Interviewer: The target is the pyocin activator protein PrtN from Pseudomonadota, with this sequence: MDTAFLLMAMYSGRPIIPAEEVAKGFFGLTTDKFVRKVSAGDIALPLVRMEASQKCAKGVHLNDLAAYLDERRAAAVKECQQLHGKGRFG

The starting design is a 94-residue minibinder: SLLRRMRRFLRRLRRKQKRILKRRAREEFPDEDPDDVDDLVDDYLDDLFDTAEEIVEMLIANGAGELLDIDAIEDGFDRSFDELLERFIAYANQ

How does it sit on the target?

Designer: It uses its second and third helices and the loop between them. Binder helix 2 lays Leu48, Thr51 and Ala52 against target Leu6, and Ile55, Met58 and Leu59 against target Phe26. The loop meets target Glu21 and Lys24, while helix 3 covers target Phe5, Met8, Ala9 and Met10. All the structures and binding outcomes here are computational estimates, and none has been measured.

Each mutant is compared with the parent sequence, meaning the best design so far, and only improvements are carried forward. Edits always refer to the binder.

Interviewer: Is G76L likely to strengthen binding?

Designer: No, it is predicted to weaken it. Gly76, in binder helix 3, only grazes target Ala9. Leucine rests against target Ala9 and Ser12, but binder Leu48 loses contact with target Phe5. The added bulk may nudge the binder out of its seat.

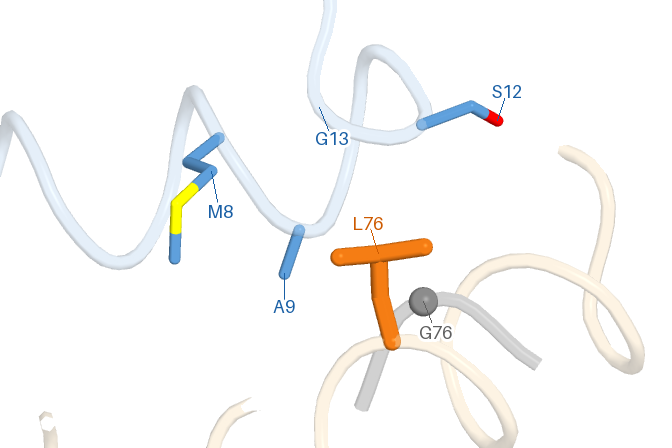
G76L near target Met8, Ala9 and Ser12, with the old side chain in gray, the new one in orange and target residues in blue. Dashes in these pictures mark polar contacts in a single prediction; some don't hold up in repeat predictions, and the text doesn't count them.

Interviewer: How would L48F, I55V and N62A together change the interaction?

Designer: They are predicted to weaken it greatly. In the parent sequence, Leu48 lies against target Phe5 and Leu6, Ile55 meets target Phe26, and Asn62 hydrogen-bonds to the backbone of target Gly25. Alanine cannot make that side-chain bond, but the mutant has no reliable placement, and no single edit can be blamed.

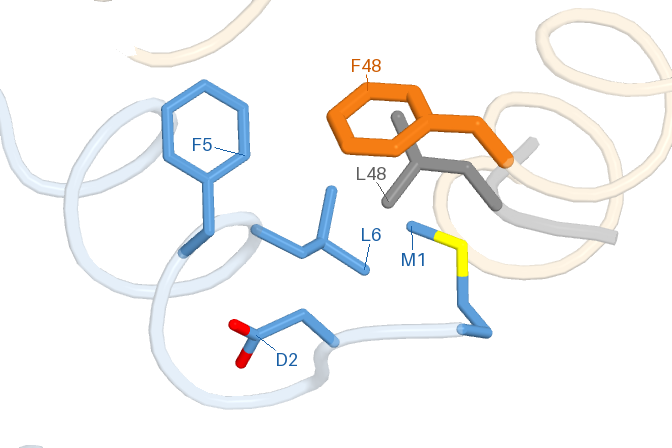
L48F beside target Met1, Asp2, Phe5 and Leu6.

Interviewer: Give a verdict on T51L: tighter, looser or the same?

Designer: Tighter, by prediction. Thr51, in binder helix 2, touches only target Leu6. Leucine keeps that contact and extends to target Met1 and Thr3. A longer, nonpolar side chain probably covers this patch better than a short one bearing a hydroxyl. T51L joins the parent sequence.

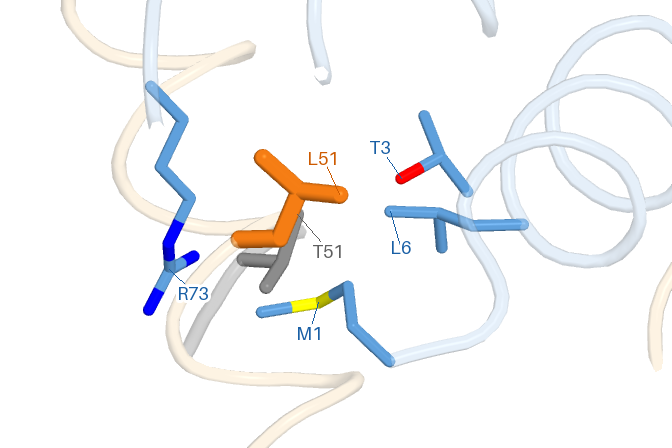
T51L with target Met1, Thr3, Leu6 and Arg73.

Interviewer: Is combining A64Q, R79E and E83S likely to harm binding?

Designer: Yes, it is predicted to be harmful. In the binder loop, Gln64 adds target Gly25 to alanine's contact with target Lys24. In helix 3, Glu79 gives up arginine's faint touch on target Ser12, while Ser83 still meets target Phe5. The cost may lie elsewhere: binder Gly63 loses its backbone hydrogen bond to target Lys24, and binder Leu48 and Asn62 come off target Leu6 and Gly28, respectively.

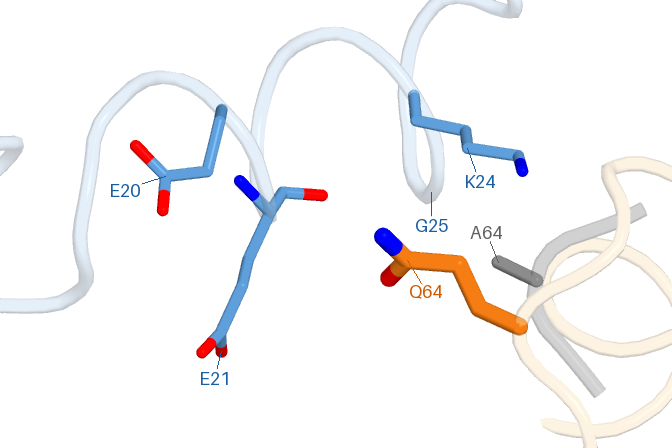
A64Q near target Glu20, Glu21, Lys24 and Gly25.

Interviewer: Is R87P likely to strengthen binding?

Designer: No, the prediction is much weaker binding. Arg87, in binder helix 3, forms a salt bridge with target Asp2 and leans on target Phe5. Proline merely brushes that aspartate, and binder Glu83 also loses target Phe5. Removing the charge pair and putting proline into a helix could both contribute.

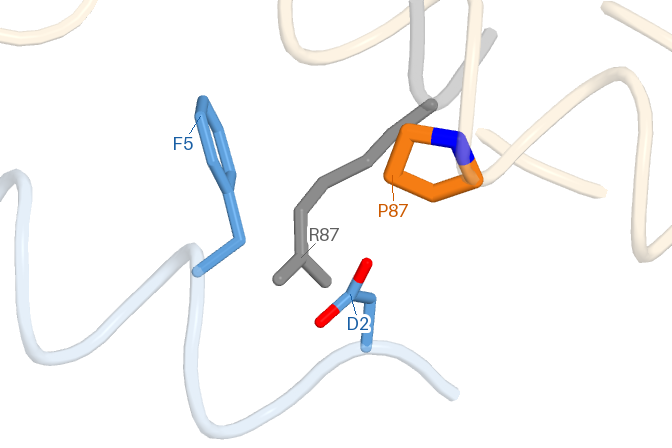
R87P beside target Asp2 and Phe5.

Interviewer: How would I89V change the interaction?

Designer: It likely wouldn't, as computed binding is about the same. Neither isoleucine nor valine makes lasting contact with the target from this spot in helix 3, so trimming a methyl group presumably matters little. The parent sequence keeps Ile89.

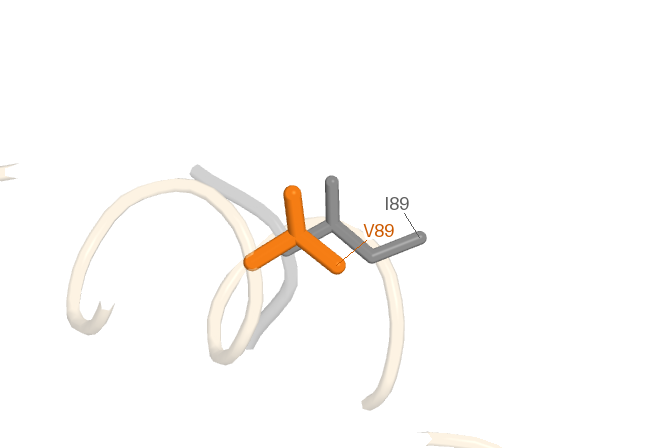
I89V, with no target residue close enough to be drawn.

Interviewer: What is the verdict on Y44F, E54A and I55L together?

Designer: Looser, in the prediction. Binder Tyr44 touches and hydrogen-bonds to target Asp2, whereas phenylalanine, lacking the hydroxyl, holds no steady contact. Position 54 stays off the target either way, and Leu55 keeps target Phe26 while adding target Leu6. The lost bond or the altered branching at 55 might be responsible, but this mutant cannot separate them.

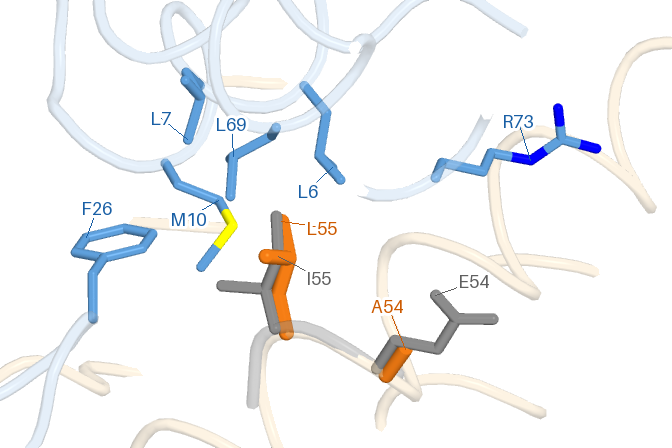
I55L and E54A with target Leu6, Leu7, Met10 and Phe26.

Interviewer: Are D47L, L48N and E54N likely to be harmful?

Designer: Yes, severe harm is predicted, with no dependable bound arrangement. Among these helix 2 residues, Asp47 only skims target Met1 and Glu54 has no regular partner, but Leu48 nestles against target Asp2, Phe5 and Leu6. A polar amide seems ill suited to that largely oily spot, though the other edits may contribute.

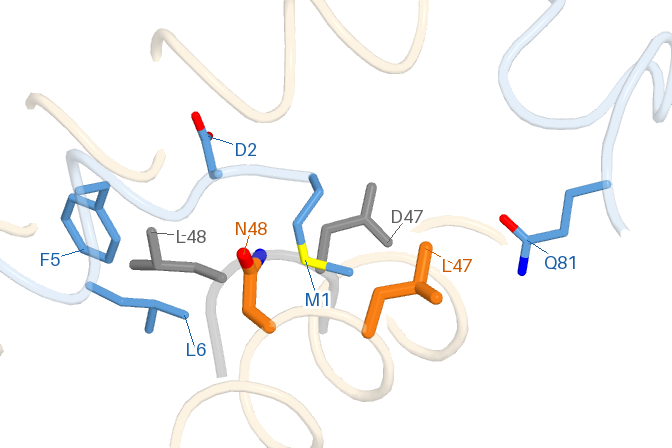
L48N and D47L near target Met1, Asp2, Phe5 and Leu6.

Interviewer: Is A52V likely to strengthen binding?

Designer: No, it is expected to weaken it sharply. Binder Ala52 sits against target Leu6, and with valine the binder can no longer be placed with confidence. The helices may approach too closely here to take a branched side chain comfortably, and valine also favors a helix less than alanine does.

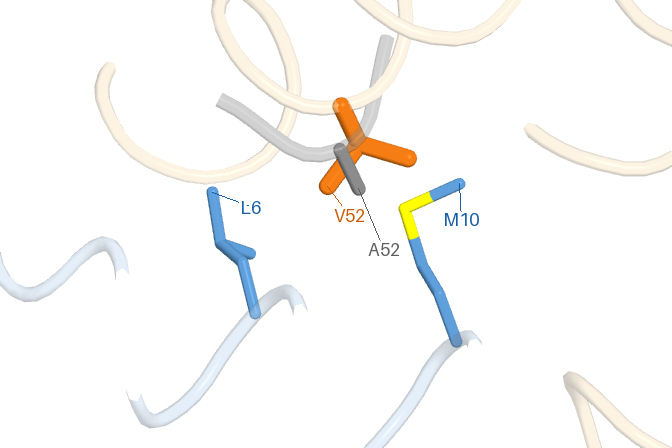
A52V beside target Leu6 and Met10.

Interviewer: How would A52I, E54Y and E66Y change the interaction?

Designer: They would weaken it greatly, according to the prediction. Ile52 still meets target Leu6, and position 54 remains uninvolved. In the binder loop, Tyr66 trades glutamate's salt bridge with target Lys24 for a glancing touch, and binder Ile73 loses target Met10. Crowding at 52 and the missing charge pair are both plausible causes.

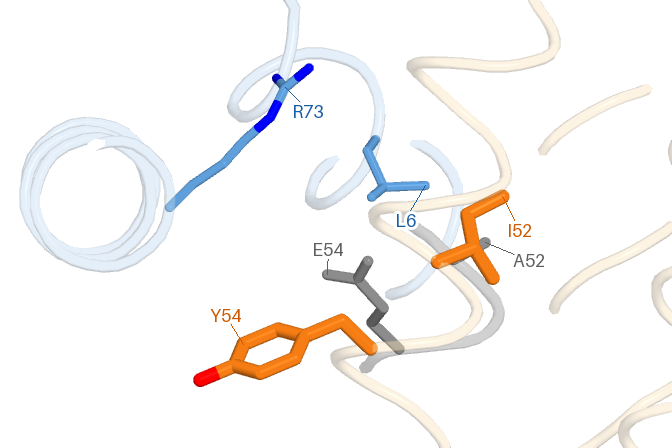
A52I and E54Y with target Leu6 and Arg73.

Interviewer: Tighter, looser or the same for L48F, A52G and F77Y?

Designer: Much looser, as modelled. In the parent sequence all three positions touch target Leu6, with Leu48 and Phe77 also sharing target Phe5. The mutant adds a ring, removes a methyl group and introduces a hydroxyl around one hydrophobic patch. No trustworthy complex emerges, so contacts cannot show which change matters.

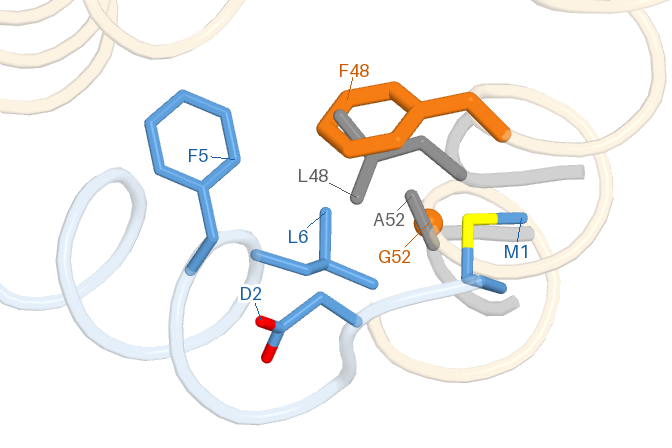
L48F and A52G near target Met1, Asp2, Phe5 and Leu6.

Interviewer: Is L48K likely to harm binding?

Designer: Yes, a large loss is predicted. Lysine gains a salt bridge with target Asp2 but abandons leucine's contacts with target Phe5 and Leu6. Binder Arg87 picks up a hydrogen bond to the backbone of target Met1, yet binder Leu51, Ala72 and Ile73 lose their respective links to target Met1, Ser12 and Met10. The new polar bonds apparently cannot make up for the lost packing.

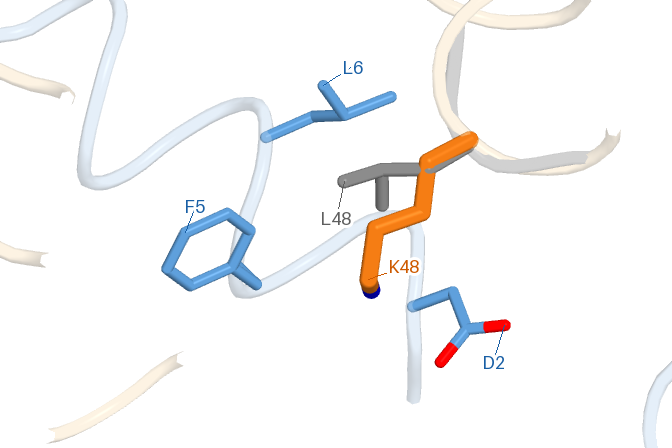
L48K with target Asp2, Phe5 and Leu6, the old binder laid onto the new pose.

Interviewer: Is A64H likely to strengthen binding?

Designer: No, predicted binding is far weaker. Ala64, in the binder loop, tucks against target Lys24, and the histidine mutant finds no convincing position on the target. The loop may need a small residue to lie close, which would also fit the mutant containing A64Q.

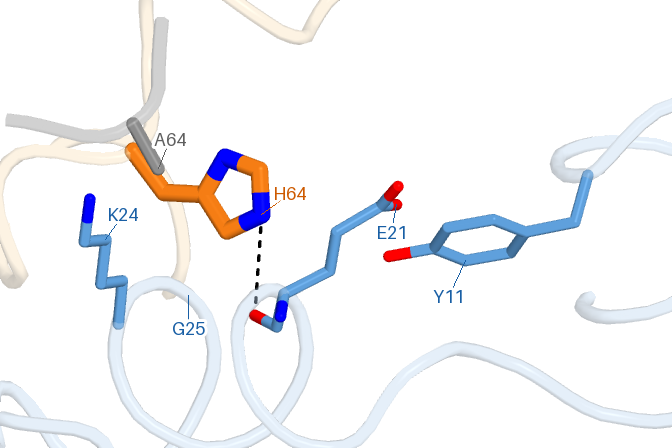
A64H near target Tyr11, Glu21, Lys24 and Gly25.

Interviewer: How would Y44W, S80L and L84G change the interaction?

Designer: They are predicted to strengthen it. Trp44 exchanges tyrosine's hydrogen bond to target Asp2 for contact with target Phe5. Where Ser80 meets only that phenylalanine, Leu80 also covers target Met8 and Ala9. Gly84 gives up most of leucine's contact with target Phe5, and binder Phe77 comes off target Phe5 and Leu6. The new hydrophobic cover may outweigh these losses, though no edit can be credited alone. All three join T51L in the parent sequence.

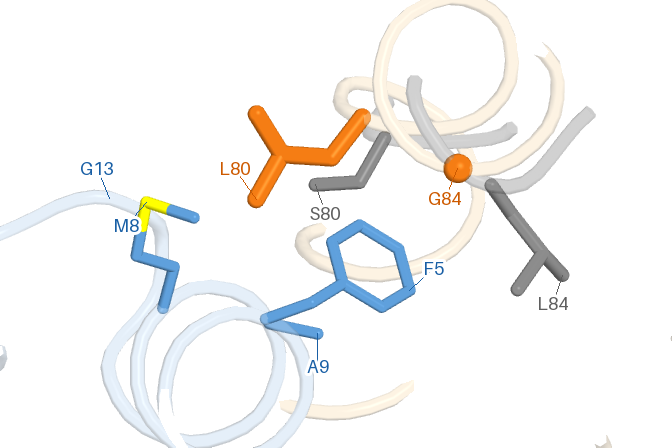
S80L and L84G with target Phe5, Met8, Ala9 and Gly13.

Interviewer: Give a verdict on A52W, I55V and N62S.

Designer: Far looser is the prediction, with no credible binding arrangement. In the parent sequence, Ala52 meets target Leu6, Ile55 spans target Met10 and Phe26, and Asn62 bonds to the backbone of target Gly25. Tryptophan may be too large for its site, while valine and serine may fall short of their partners.

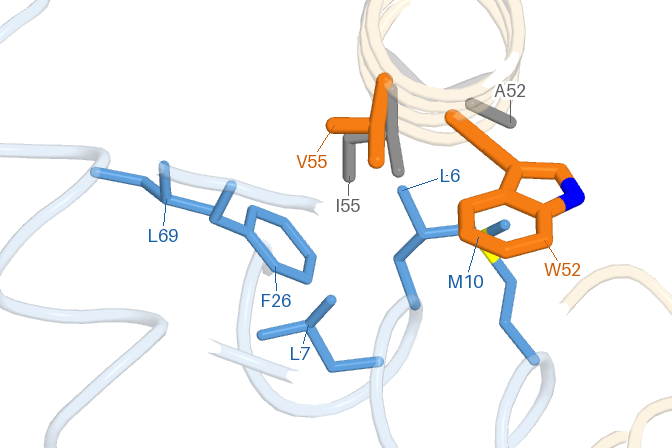
A52W and I55V laid onto the earlier design's pose, near target Leu6, Met10 and Phe26.

Interviewer: Are A52K, I55Y and G63D likely to be harmful?

Designer: Yes, the expected harm is large, and the binder's placement becomes uncertain. Lysine and tyrosine bring bulk and polarity to positions facing target Leu6, Met10 and Phe26. Binder Gly63 bonds to target Lys24 through its backbone, in a loop shape that aspartate might disfavor. Any of these could contribute.

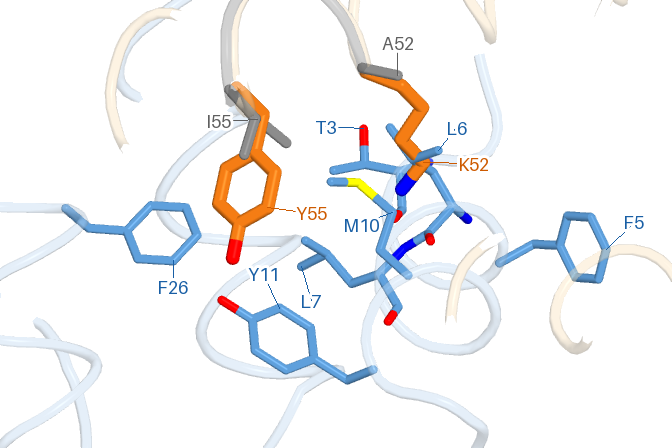
I55Y and A52K laid onto the earlier design's pose, near target Leu6, Met10 and Phe26.

Interviewer: Are L48V, I55F and N62L likely to strengthen binding?

Designer: No, they are predicted to weaken it greatly. Valine shortens the side chain that meets target Asp2 and Phe5, phenylalanine enlarges the one against target Met10 and Phe26, and leucine lacks the amide that bonds to target Gly25. Without a reliable structure for the mutant, their separate effects stay unknown.

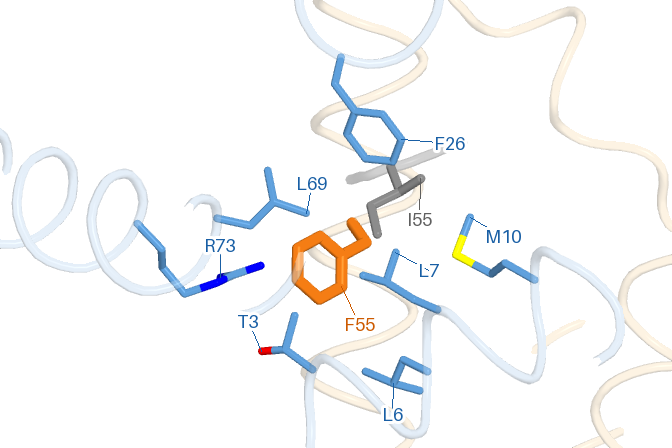
I55F with target Leu6, Leu7, Met10 and Phe26.

Interviewer: How would L59F change the interaction?

Designer: It would strengthen it, by prediction. Leucine and phenylalanine both lie against target Gly25 and Phe26 from helix 2, so the contacts alone do not explain the gain. A broad, flat ring may fit better over a glycine and its aromatic neighbor. L59F enters the parent sequence.

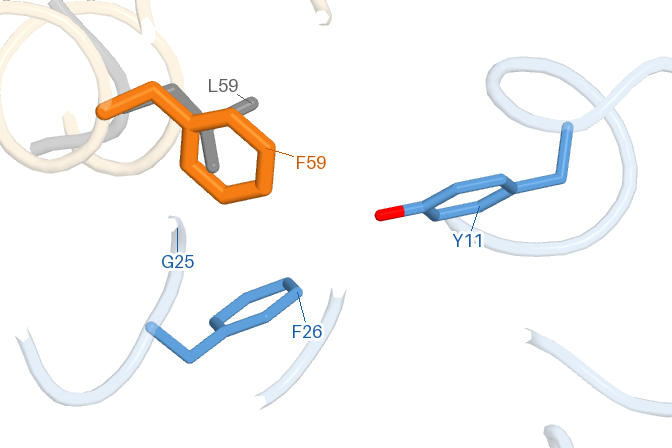
L59F beside target Tyr11, Gly25 and Phe26.

Interviewer: Tighter, looser or the same for I73E, F77N and G84S?

Designer: Much looser, as computed. Binder Ile73 and Phe77 cover target Met10 and Ala9, respectively, and their polar replacements let go, although Ser84 meets target Phe5 more fully than glycine. The binder shifts, bringing its Phe29, Glu32 and Leu40 against target Phe89, while its Ala72 and Arg79 lose their hydrogen bonds to target Ser12. Helix 3 probably needs its nonpolar face to stay seated.

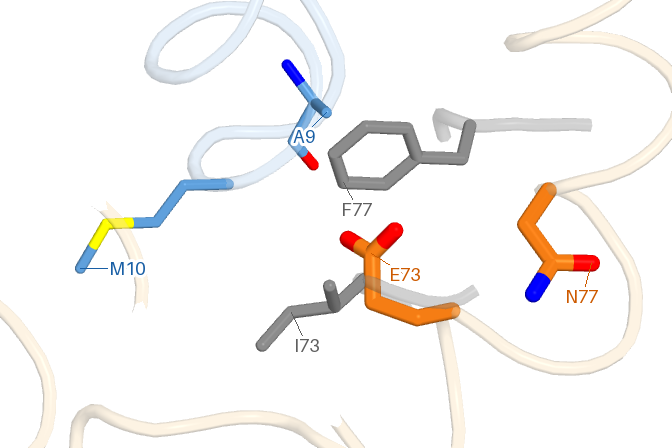
F77N and I73E with target Ala9 and Met10, the old binder laid onto the new pose.

Interviewer: Which design comes out best overall?

Designer: The one carrying Y44W, T51L, L59F, S80L and L84G. It is predicted to bind far better than the starting design, and its interface is modelled with confidence. Its sequence is: SLLRRMRRFLRRLRRKQKRILKRRAREEFPDEDPDDVDDLVDDWLDDLFDLAEEIVEMFIANGAGELLDIDAIEDGFDRLFDEGLERFIAYANQ

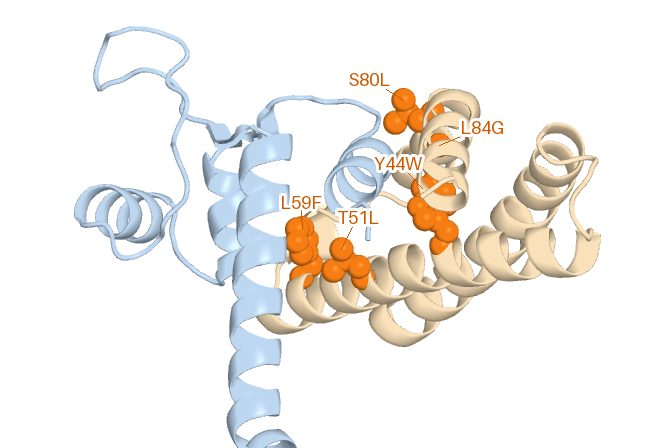
The whole final complex, with the target in pale blue, the binder in pale orange and side chains that differ from the start as orange spheres.

Interviewer: What does this target want from a binder?

Designer: The predictions favor well-fitted hydrophobic cover over the target's stretch from Met1 to Met10, especially Phe5 and Leu6, and over its Gly25 and Phe26. Single edits support leucine at binder positions 48 and 51 and phenylalanine at 59. Trp44, Leu80 and Gly84 are favored as a set, and the case for nonpolar Ile55, Ile73 and Phe77 also rests on combined edits.

Around that core, the predictions favor keeping the salt bridge from binder Arg87 to target Asp2. Less directly, they support the one from binder Glu66 to target Lys24, and the hydrogen bond from binder Asn62 to the backbone of target Gly25. They favor small residues at binder positions 52, 64 and 76, so avoid adding bulk there, putting proline at 87, or bringing charge into the hydrophobic face, even where it offers a new salt bridge.